Target, an archaeal DUF357 domain-containing protein (possibly a single domain of it): MKLTEELNNEIEKHSIMMDKVFKNIRLLMKEKGFTEFYELALSYYKDSIHFRTKNMLVQSFEALIISWAYIDAGLKLDILELTDDSLKKYFTIE

Starting binder, a nanobody of 113 residues: QVQLQESGGGLVQPGGSLRLSCAASGTSITDSLVGWYRQAPGKERELVASINSLGTAGYAESVEGRFTISRDNVKNTLYLQMNSLKPEDTAMYYCRDYTRNSWGQGTQVTVSS

Modelled complex:
């Protein structure tokens, strides 16, 4: 499998996961500084869409991982909450 | 079973416009990551445009500014508005639901110079 095919597959997997996450996430703490876990995560996910369509696959994957990391950290700190328990398997909060 | 059916292709002169439709049945595409691909003869299928469930759209560099992806939640239909068409846009166009890994059968777009 070519590197570009591998990257496309990983980007697709993570994009599908993050799309479900953003439909099933709730911000528990609304003060400035806490909202950035959600806001930055969302911004990086949106950037990943733009990078992918420009065939900038490395940048797309990087943005997806950064988006995931902000969500993961927000979940650990009880700033964010998943509203679909089946998504917990994608994060380190168990 | 999810089925995707493209329509709206055809023969058009350079500079013309077409609107492709992708009707989904068996499930809703309004909460899915979806997109349009195209494949010219002898070439690999390439991503043209995608839109996520939040409404964020992205475009290949070759079509940005000329093509617009959109979704109609009431009709459960994905669209691709193609303006300023060029001979290089000639291809079979496919819609895809990434979430369910479903493809349509394709609709032919031919831009004759």
């Amino acid at each position: 499998m070519k590197l570009t095919e591998e990257l496309n597959n990983e980007i697709e997997k993570h994009s599908i996961m993050m799309d479900k996450v953003f439909k099933n996430i709730r911000l528990l703490m609304k003060e400035k500084g806490f909202t950035e876990f959600y806001e930055l995560a969302l911004s990086y996910y949106k950037d990943s869409i733009h990078f992918r369509t420009k065939n900038m696959l490395v940048q797309s994957f990087e943005a997806l991982i950064i988006s995931w990391a902000y969500i993961d950290a927000g979940l650990k700190l009880d700033i964010l909450e998943l509203t679909d328990d089946s998504l917990k398997k994608y994060f380190t909060i168990e | 079973q999810v089925q995707l059916q493209e329509s709206g292709g055809g023969l058009v002169q350079p500079g013309g416009s077409l609107r492709l439709s992708c009707a989904a049945s068996g499930t809703s595409i309004t909460d899915s990551l979806v997109g349009w691909y195209r494949q010219a003869p002898g070439k690999e299928r390439e991503l043209v445009a995608s839109i996520n469930s939040l409404g964020t759209a992205g475009y290949a560099e070759s079509v940005e500014g000329r093509f617009t992806i959109s979704r109609d939640n009431v009709k459960n239909t994905l669209y691709l508005q193609m303006n300023s068409l060029k001979p290089e846009d000639t291809a079979m166009y496919y819609c895809r639901d990434y979430t369910r890994n479903s493809w349509g059968q394709g609709t032919q777009v031919t831009v004759s110079s």

Both chains are numbered sequentially, without an antibody numbering scheme. The site lies mainly on two helical stretches of the target, Glu12 to Lys23 and Tyr45 to Lys54. The nanobody's CDR2 spans both, CDR1 and CDR3 meet the first, and framework residues meet the end of the second.

Every structure and binding outcome here is computed, and nothing has been measured. Each variant is compared with the reference, the best design up to that point, and all replacements are in the binder.

For Leu33Arg, predicted binding to the target is much lower. Leu33, in CDR1, lightly contacts target Ser15, Asp19 and Ile49, whereas the variant cannot be placed reliably. A long, charged side chain may not fit here, even with an aspartate nearby.

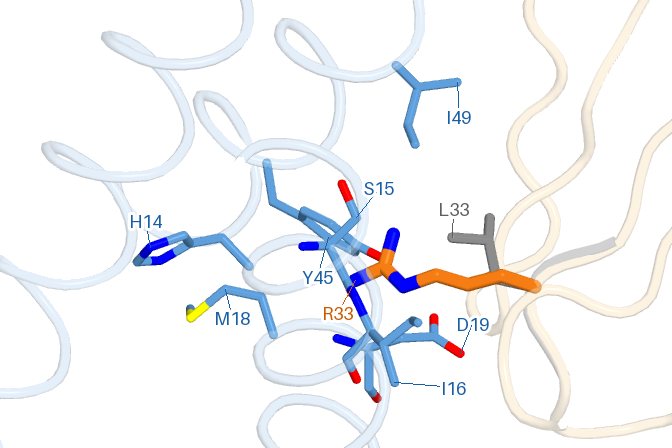
Leu33Arg overlaid on the reference pose near target Ser15, Asp19 and Ile49, with the old side chain gray, the new one orange and target residues blue. Only one of the repeated predictions is pictured each time, with dashes for its possible hydrogen bonds; only those that persist from model to model count as bonds in the text.

Under Asn52Phe+Ser53Arg, the modelled interface becomes much weaker. In CDR2, Asn52 grazes target Asp19, Tyr45 and Ile49, while Ser53 hydrogen-bonds to Asp19 and rests against Lys23. The variant has no dependable pose. Crowding is plausible, but either replacement could be responsible.

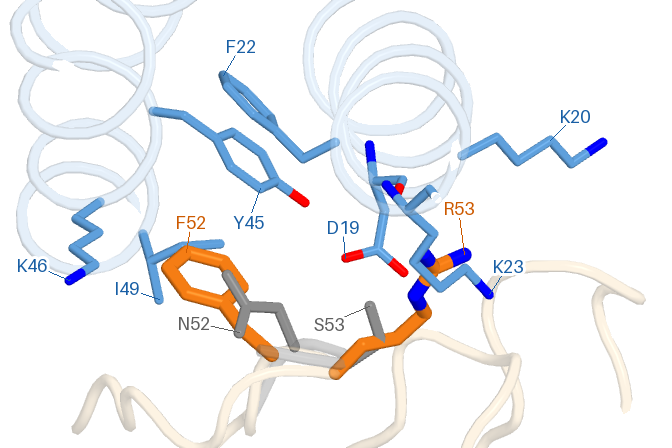
Asn52Phe+Ser53Arg overlaid on the reference pose near target Asp19, Lys23 and Tyr45.

The Ser32Thr+Asn52Arg variant is expected to bind far less tightly than the reference. Ser32, in CDR1, only brushes target Asp19, as does Asn52. No convincing complex emerges, perhaps because arginine is too large, although the replacements cannot be judged separately.

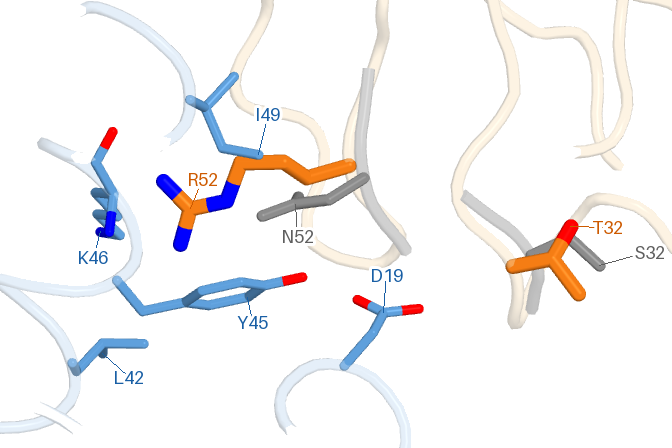
Ser32Thr+Asn52Arg overlaid on the reference pose near target Asp19, Tyr45 and Ile49.

Introduced into the reference, Leu54Tyr produces a large loss in predicted binding. Leu54, in CDR2, lies against the rings of target Phe22 and Tyr45, and the variant's placement is uncertain. This hydrophobic patch may accommodate tyrosine's polar hydroxyl poorly.

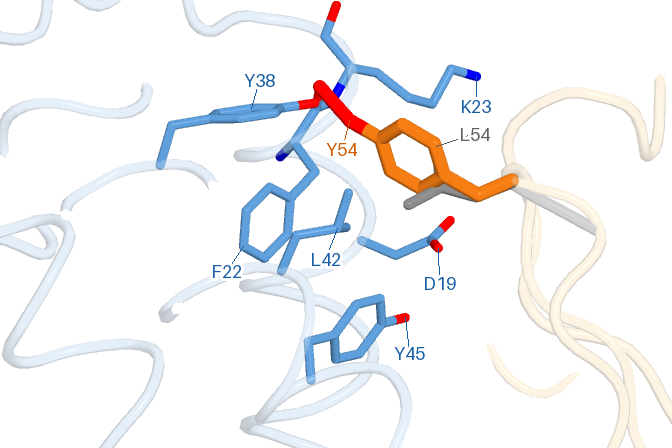
Leu54Tyr beside target Phe22 and Tyr45.

For Arg100Thr, computed binding is much higher, and the variant becomes the reference. Neither residue at this CDR3 position touches the target consistently, so contacts do not explain the gain. Removing a positive charge, or altering the loop's shape, might help indirectly.

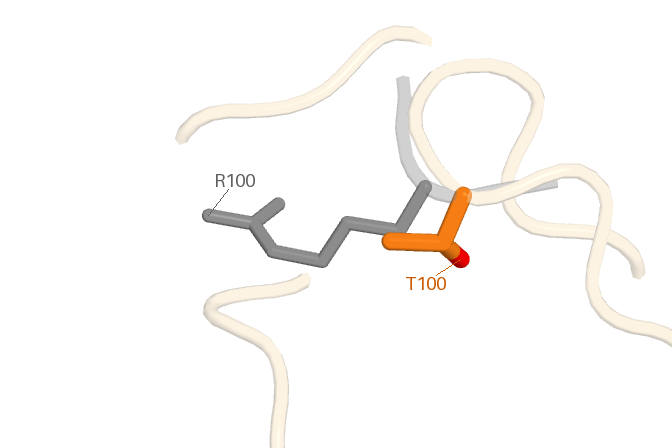
Arg100Thr, with no target residue close enough to draw.

Under Tyr59Gln, the predicted interface becomes much weaker. Both residues at this CDR2 position make backbone hydrogen bonds with target Thr53 and Lys54, so the contacts leave the loss unexplained. The aromatic ring may support the binder's local structure.

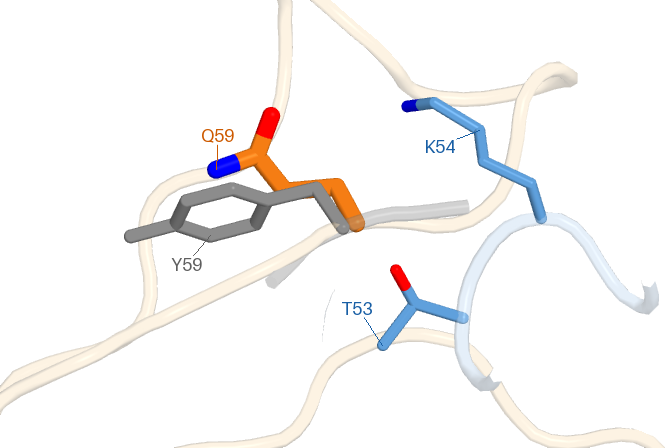
Tyr59Gln beside target Thr53 and Lys54.

Taken alone, Gly58Asn is expected to bind far less tightly than the reference. Gly58, in CDR2, skims target Ile49, His50 and Thr53, and the variant finds no reliable pose. So close an approach to the helix may leave little room for a side chain.

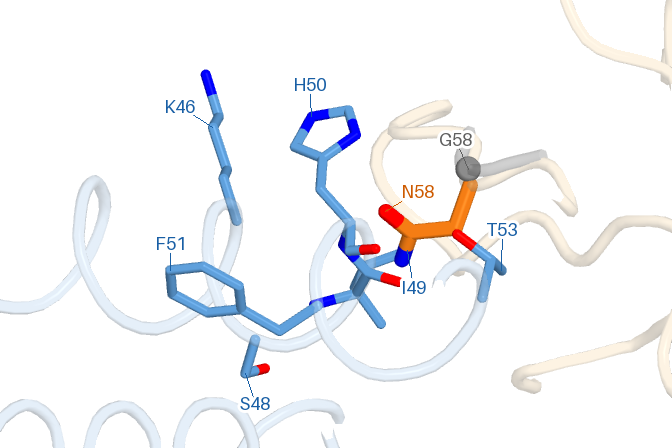
Gly58Asn overlaid on the reference pose near target Ile49, His50 and Thr53.

Asp31Gln produces a large loss in modelled binding. In the reference, Asp31 of CDR1 has a backbone hydrogen bond with target Lys23, but the variant cannot be positioned with confidence. Glutamine could in principle keep such a bond, which suggests that aspartate's charge or shorter length matters beside the lysine.

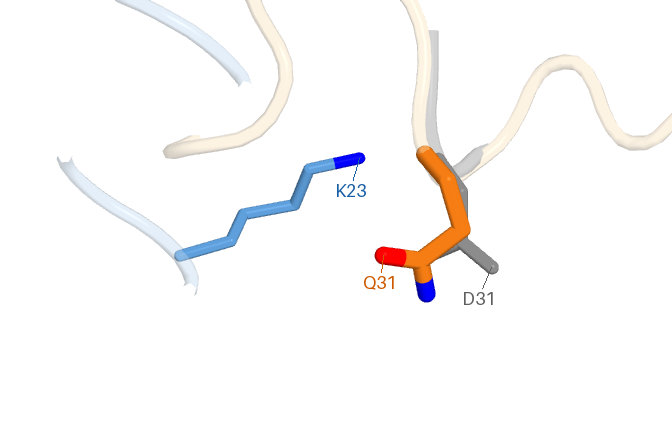
Asp31Gln overlaid on the reference pose near target Lys23.

For Leu54Phe+Gly55Asp, predicted binding is higher, and both replacements pass into the reference. Phe54 keeps leucine's contacts with target Phe22 and Tyr45 and also reaches Lys23. Nearby, binder Asn52 settles against target Tyr45, and binder Thr56 against target His50. Position 55 makes no lasting contact before or after. A ring without tyrosine's hydroxyl plausibly suits the patch, but Asp55 could also contribute by shaping the loop.

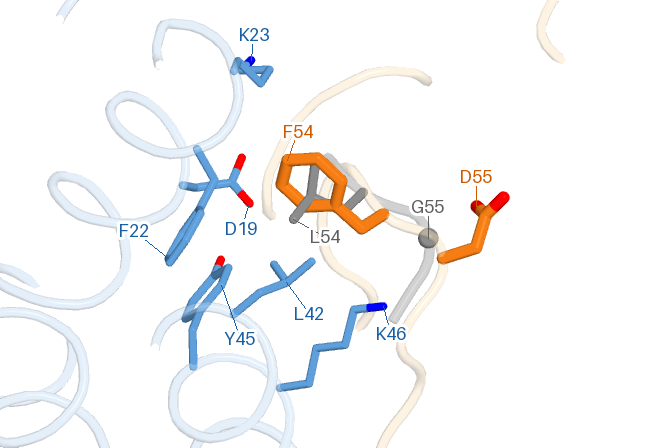
Leu54Phe+Gly55Asp beside target Phe22, Lys23 and Tyr45.

Under Asn52Thr, the computed interface becomes weaker, and the reference stands. Threonine keeps the contact with target Tyr45 and adds Ile49. Binder Asp31 trades its backbone hydrogen bond to target Lys23 for a salt bridge, binder Phe54 shifts from target Lys23 toward Leu42 and Lys46, and binder Thr56 loses target Ile49. The branched side chain seems to unsettle its neighbors.

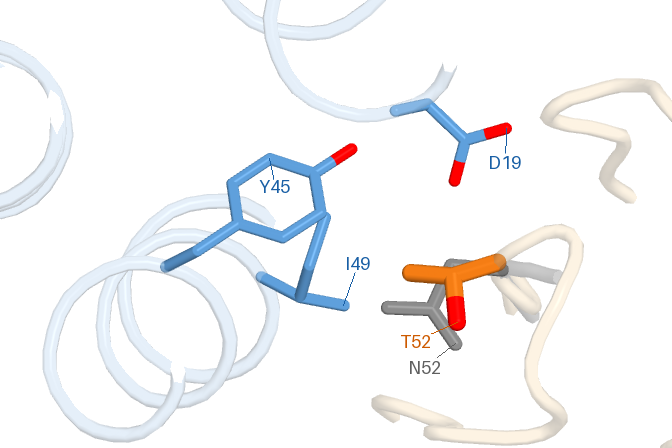
Asn52Thr beside target Asp19, Tyr45 and Ile49.

Taken alone, Thr99Tyr is expected to bind more tightly than the reference, which it replaces. Thr99, in CDR3, hardly reaches target Ile16 and Lys20. Tyrosine lies along Ile16, Asp19, Lys20 and Lys23 and hydrogen-bonds to Asp19 and Lys23. Binder Asp31 also gains a salt bridge with target Lys23, and binder Tyr98 a hydrogen bond with target Arg52. A ring with a polar tip appears well matched to this partly hydrophobic, partly charged surface.

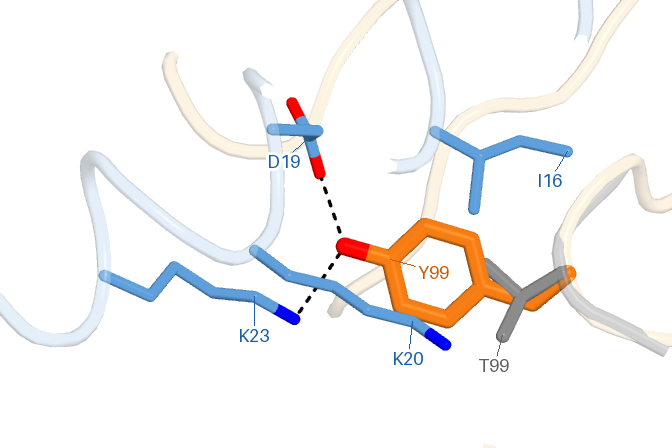
Thr99Tyr beside target Ile16, Asp19, Lys20 and Lys23.

Introduced into the reference, Asn52Phe produces a large loss in predicted binding. The ring adds target Ile49 to the existing Tyr45 contact. However, binder Phe54 leaves target Lys23 and Tyr45 for Leu42, and binder Asp31 loses its salt bridge. As with threonine, reaching Ile49 appears to cost Phe54 its seat.

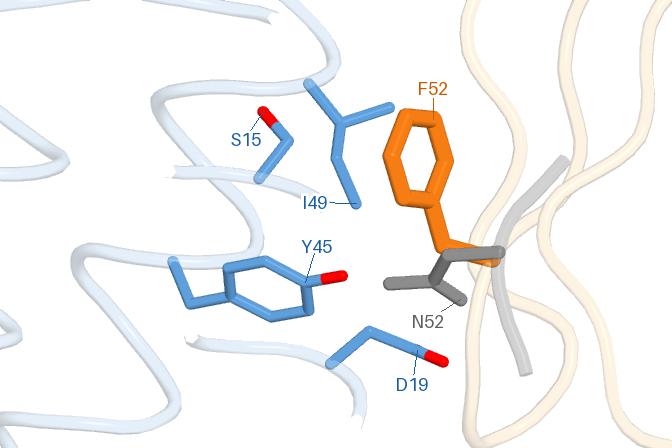
Asn52Phe beside target Asp19, Tyr45 and Ile49.

For Ser53Asp+Tyr59Ile, modelled binding is much lower. The original residues hydrogen-bond to target Asp19 and to Thr53 and Lys54, respectively, while the variant has no trustworthy pose. Asp53 would face a like charge in Asp19, and Ile59 lacks the ring, so either or both may be at fault.

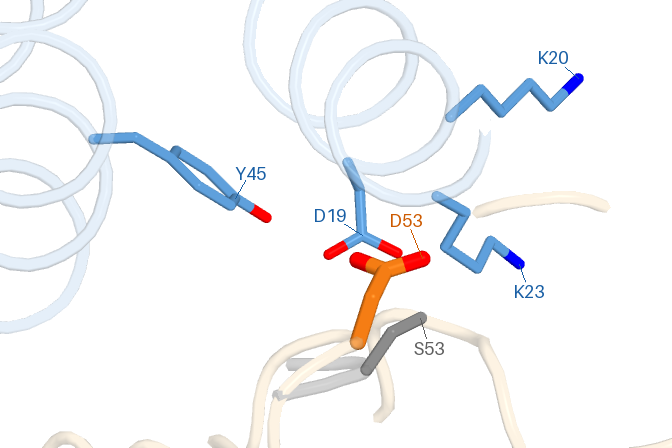
The Ser53Asp replacement overlaid on the reference pose near target Asp19 and Lys23.

Under Thr56Lys, the predicted interface becomes weaker. Thr56, in CDR2, rests against target Lys46, Ile49 and His50, and lysine keeps only the first two. Hydrogen bonds from binder Ala57 to target His50 and from binder Tyr98 to target Arg52 disappear, although binder Glu61 gains a salt bridge with target Lys54. A long, positive side chain probably sits poorly beside Lys46.

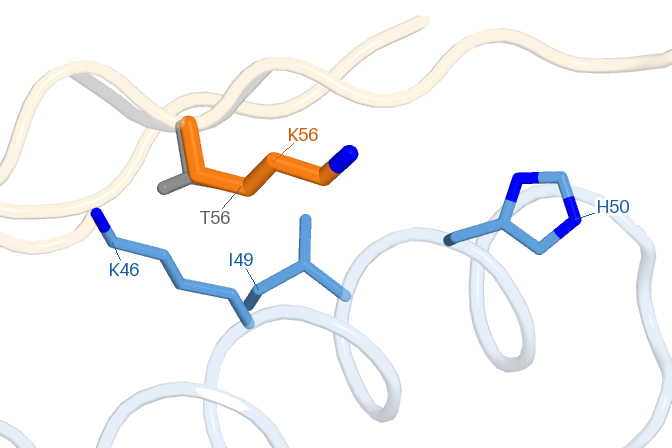
Thr56Lys beside target Lys46, Ile49 and His50.

The Phe54Gly variant is expected to bind far less tightly than the reference. Glycine removes the ring that covers target Phe22, Lys23 and Tyr45, and no reliable complex is obtained. This patch likely needs a sizeable nonpolar partner.

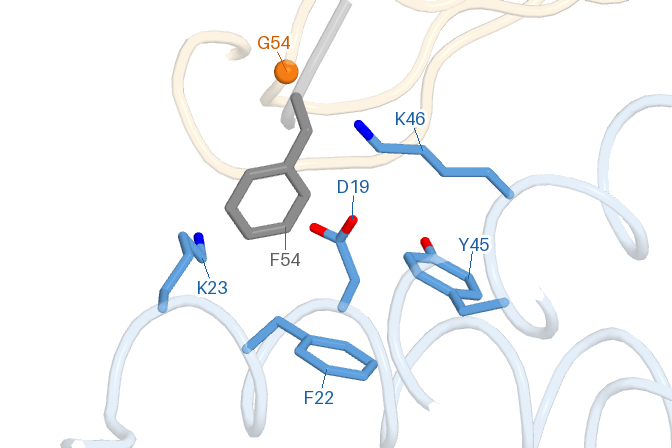
Phe54Gly overlaid on the reference pose near target Phe22, Lys23 and Tyr45.

Gly58Thr produces a large loss in computed binding. Threonine presses against target Ile49 and His50, which glycine only skims, and binder Phe54 gains target Leu42. Meanwhile binder Leu47, Asn52 and Thr56 lose target Arg52, Tyr45 and His50, respectively. Together with Gly58Asn, this suggests that a side chain here wedges the surfaces apart.

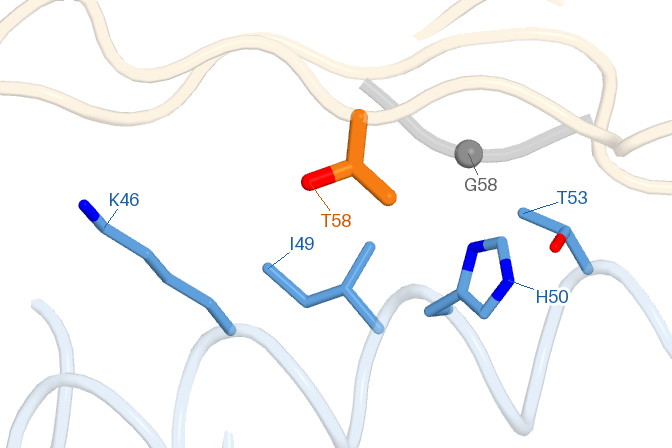
Gly58Thr beside target Ile49, His50 and Thr53.

For Arg96Leu, predicted binding is much lower, and the reference is kept. Arg96, in CDR3, forms a salt bridge with target Glu12, whereas leucine makes no steady contact. That bridge apparently outweighs any repulsion from nearby target Arg52.

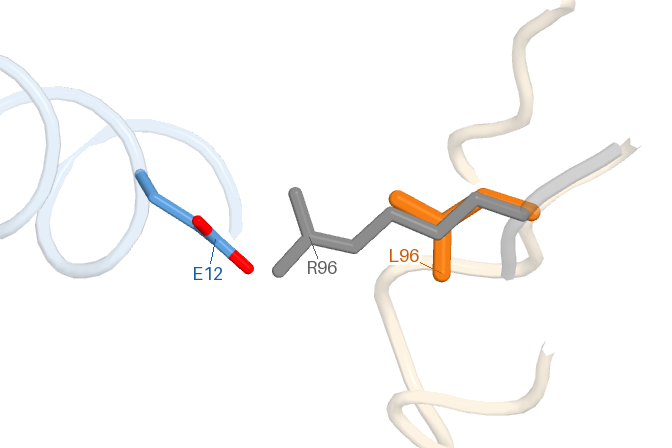
Arg96Leu beside target Glu12.

The best design overall carries Leu54Phe+Gly55Asp+Thr99Tyr+Arg100Thr. It is predicted to bind much better than the start, with a confidently modelled interface.

Final binder sequence: QVQLQESGGGLVQPGGSLRLSCAASGTSITDSLVGWYRQAPGKERELVASINSFDTAGYAESVEGRFTISRDNVKNTLYLQMNSLKPEDTAMYYCRDYYTNSWGQGTQVTVSS

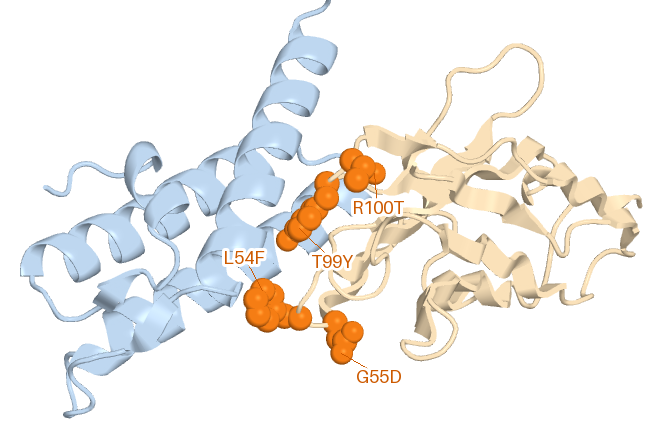
The whole final complex, with the target pale blue, the binder pale orange and side chains that differ from the start as orange spheres.

Along the target's first helical stretch, the predictions favor charged and hydrogen-bonding partners: binder Arg96 for target Glu12, binder Asp31 for target Lys23, and binder Tyr99 across target Ile16 to Lys23. Binder Ser53 hydrogen-bonds to target Asp19, though it is only ever replaced alongside another residue.

The target's Phe22 and Tyr45 patch favors a large nonpolar side chain at binder position 54, with phenylalanine, accompanied by Asp55, faring best. Along the second stretch, the predictions favor compact binder residues, Asn52, Thr56 and Gly58, with Ala57 and Tyr59 close enough for backbone hydrogen bonds to target His50, Thr53 and Lys54. Tyrosine at 59 and threonine at 100 are also preferred, for reasons the contacts do not show.

The predictions disfavor arginine at binder position 33, bulk or branching at 52, tyrosine or glycine at 54, lysine at 56, side chains at 58, and neutral replacements at 31 or 96. An added contact tends not to help when it displaces those of its neighbors.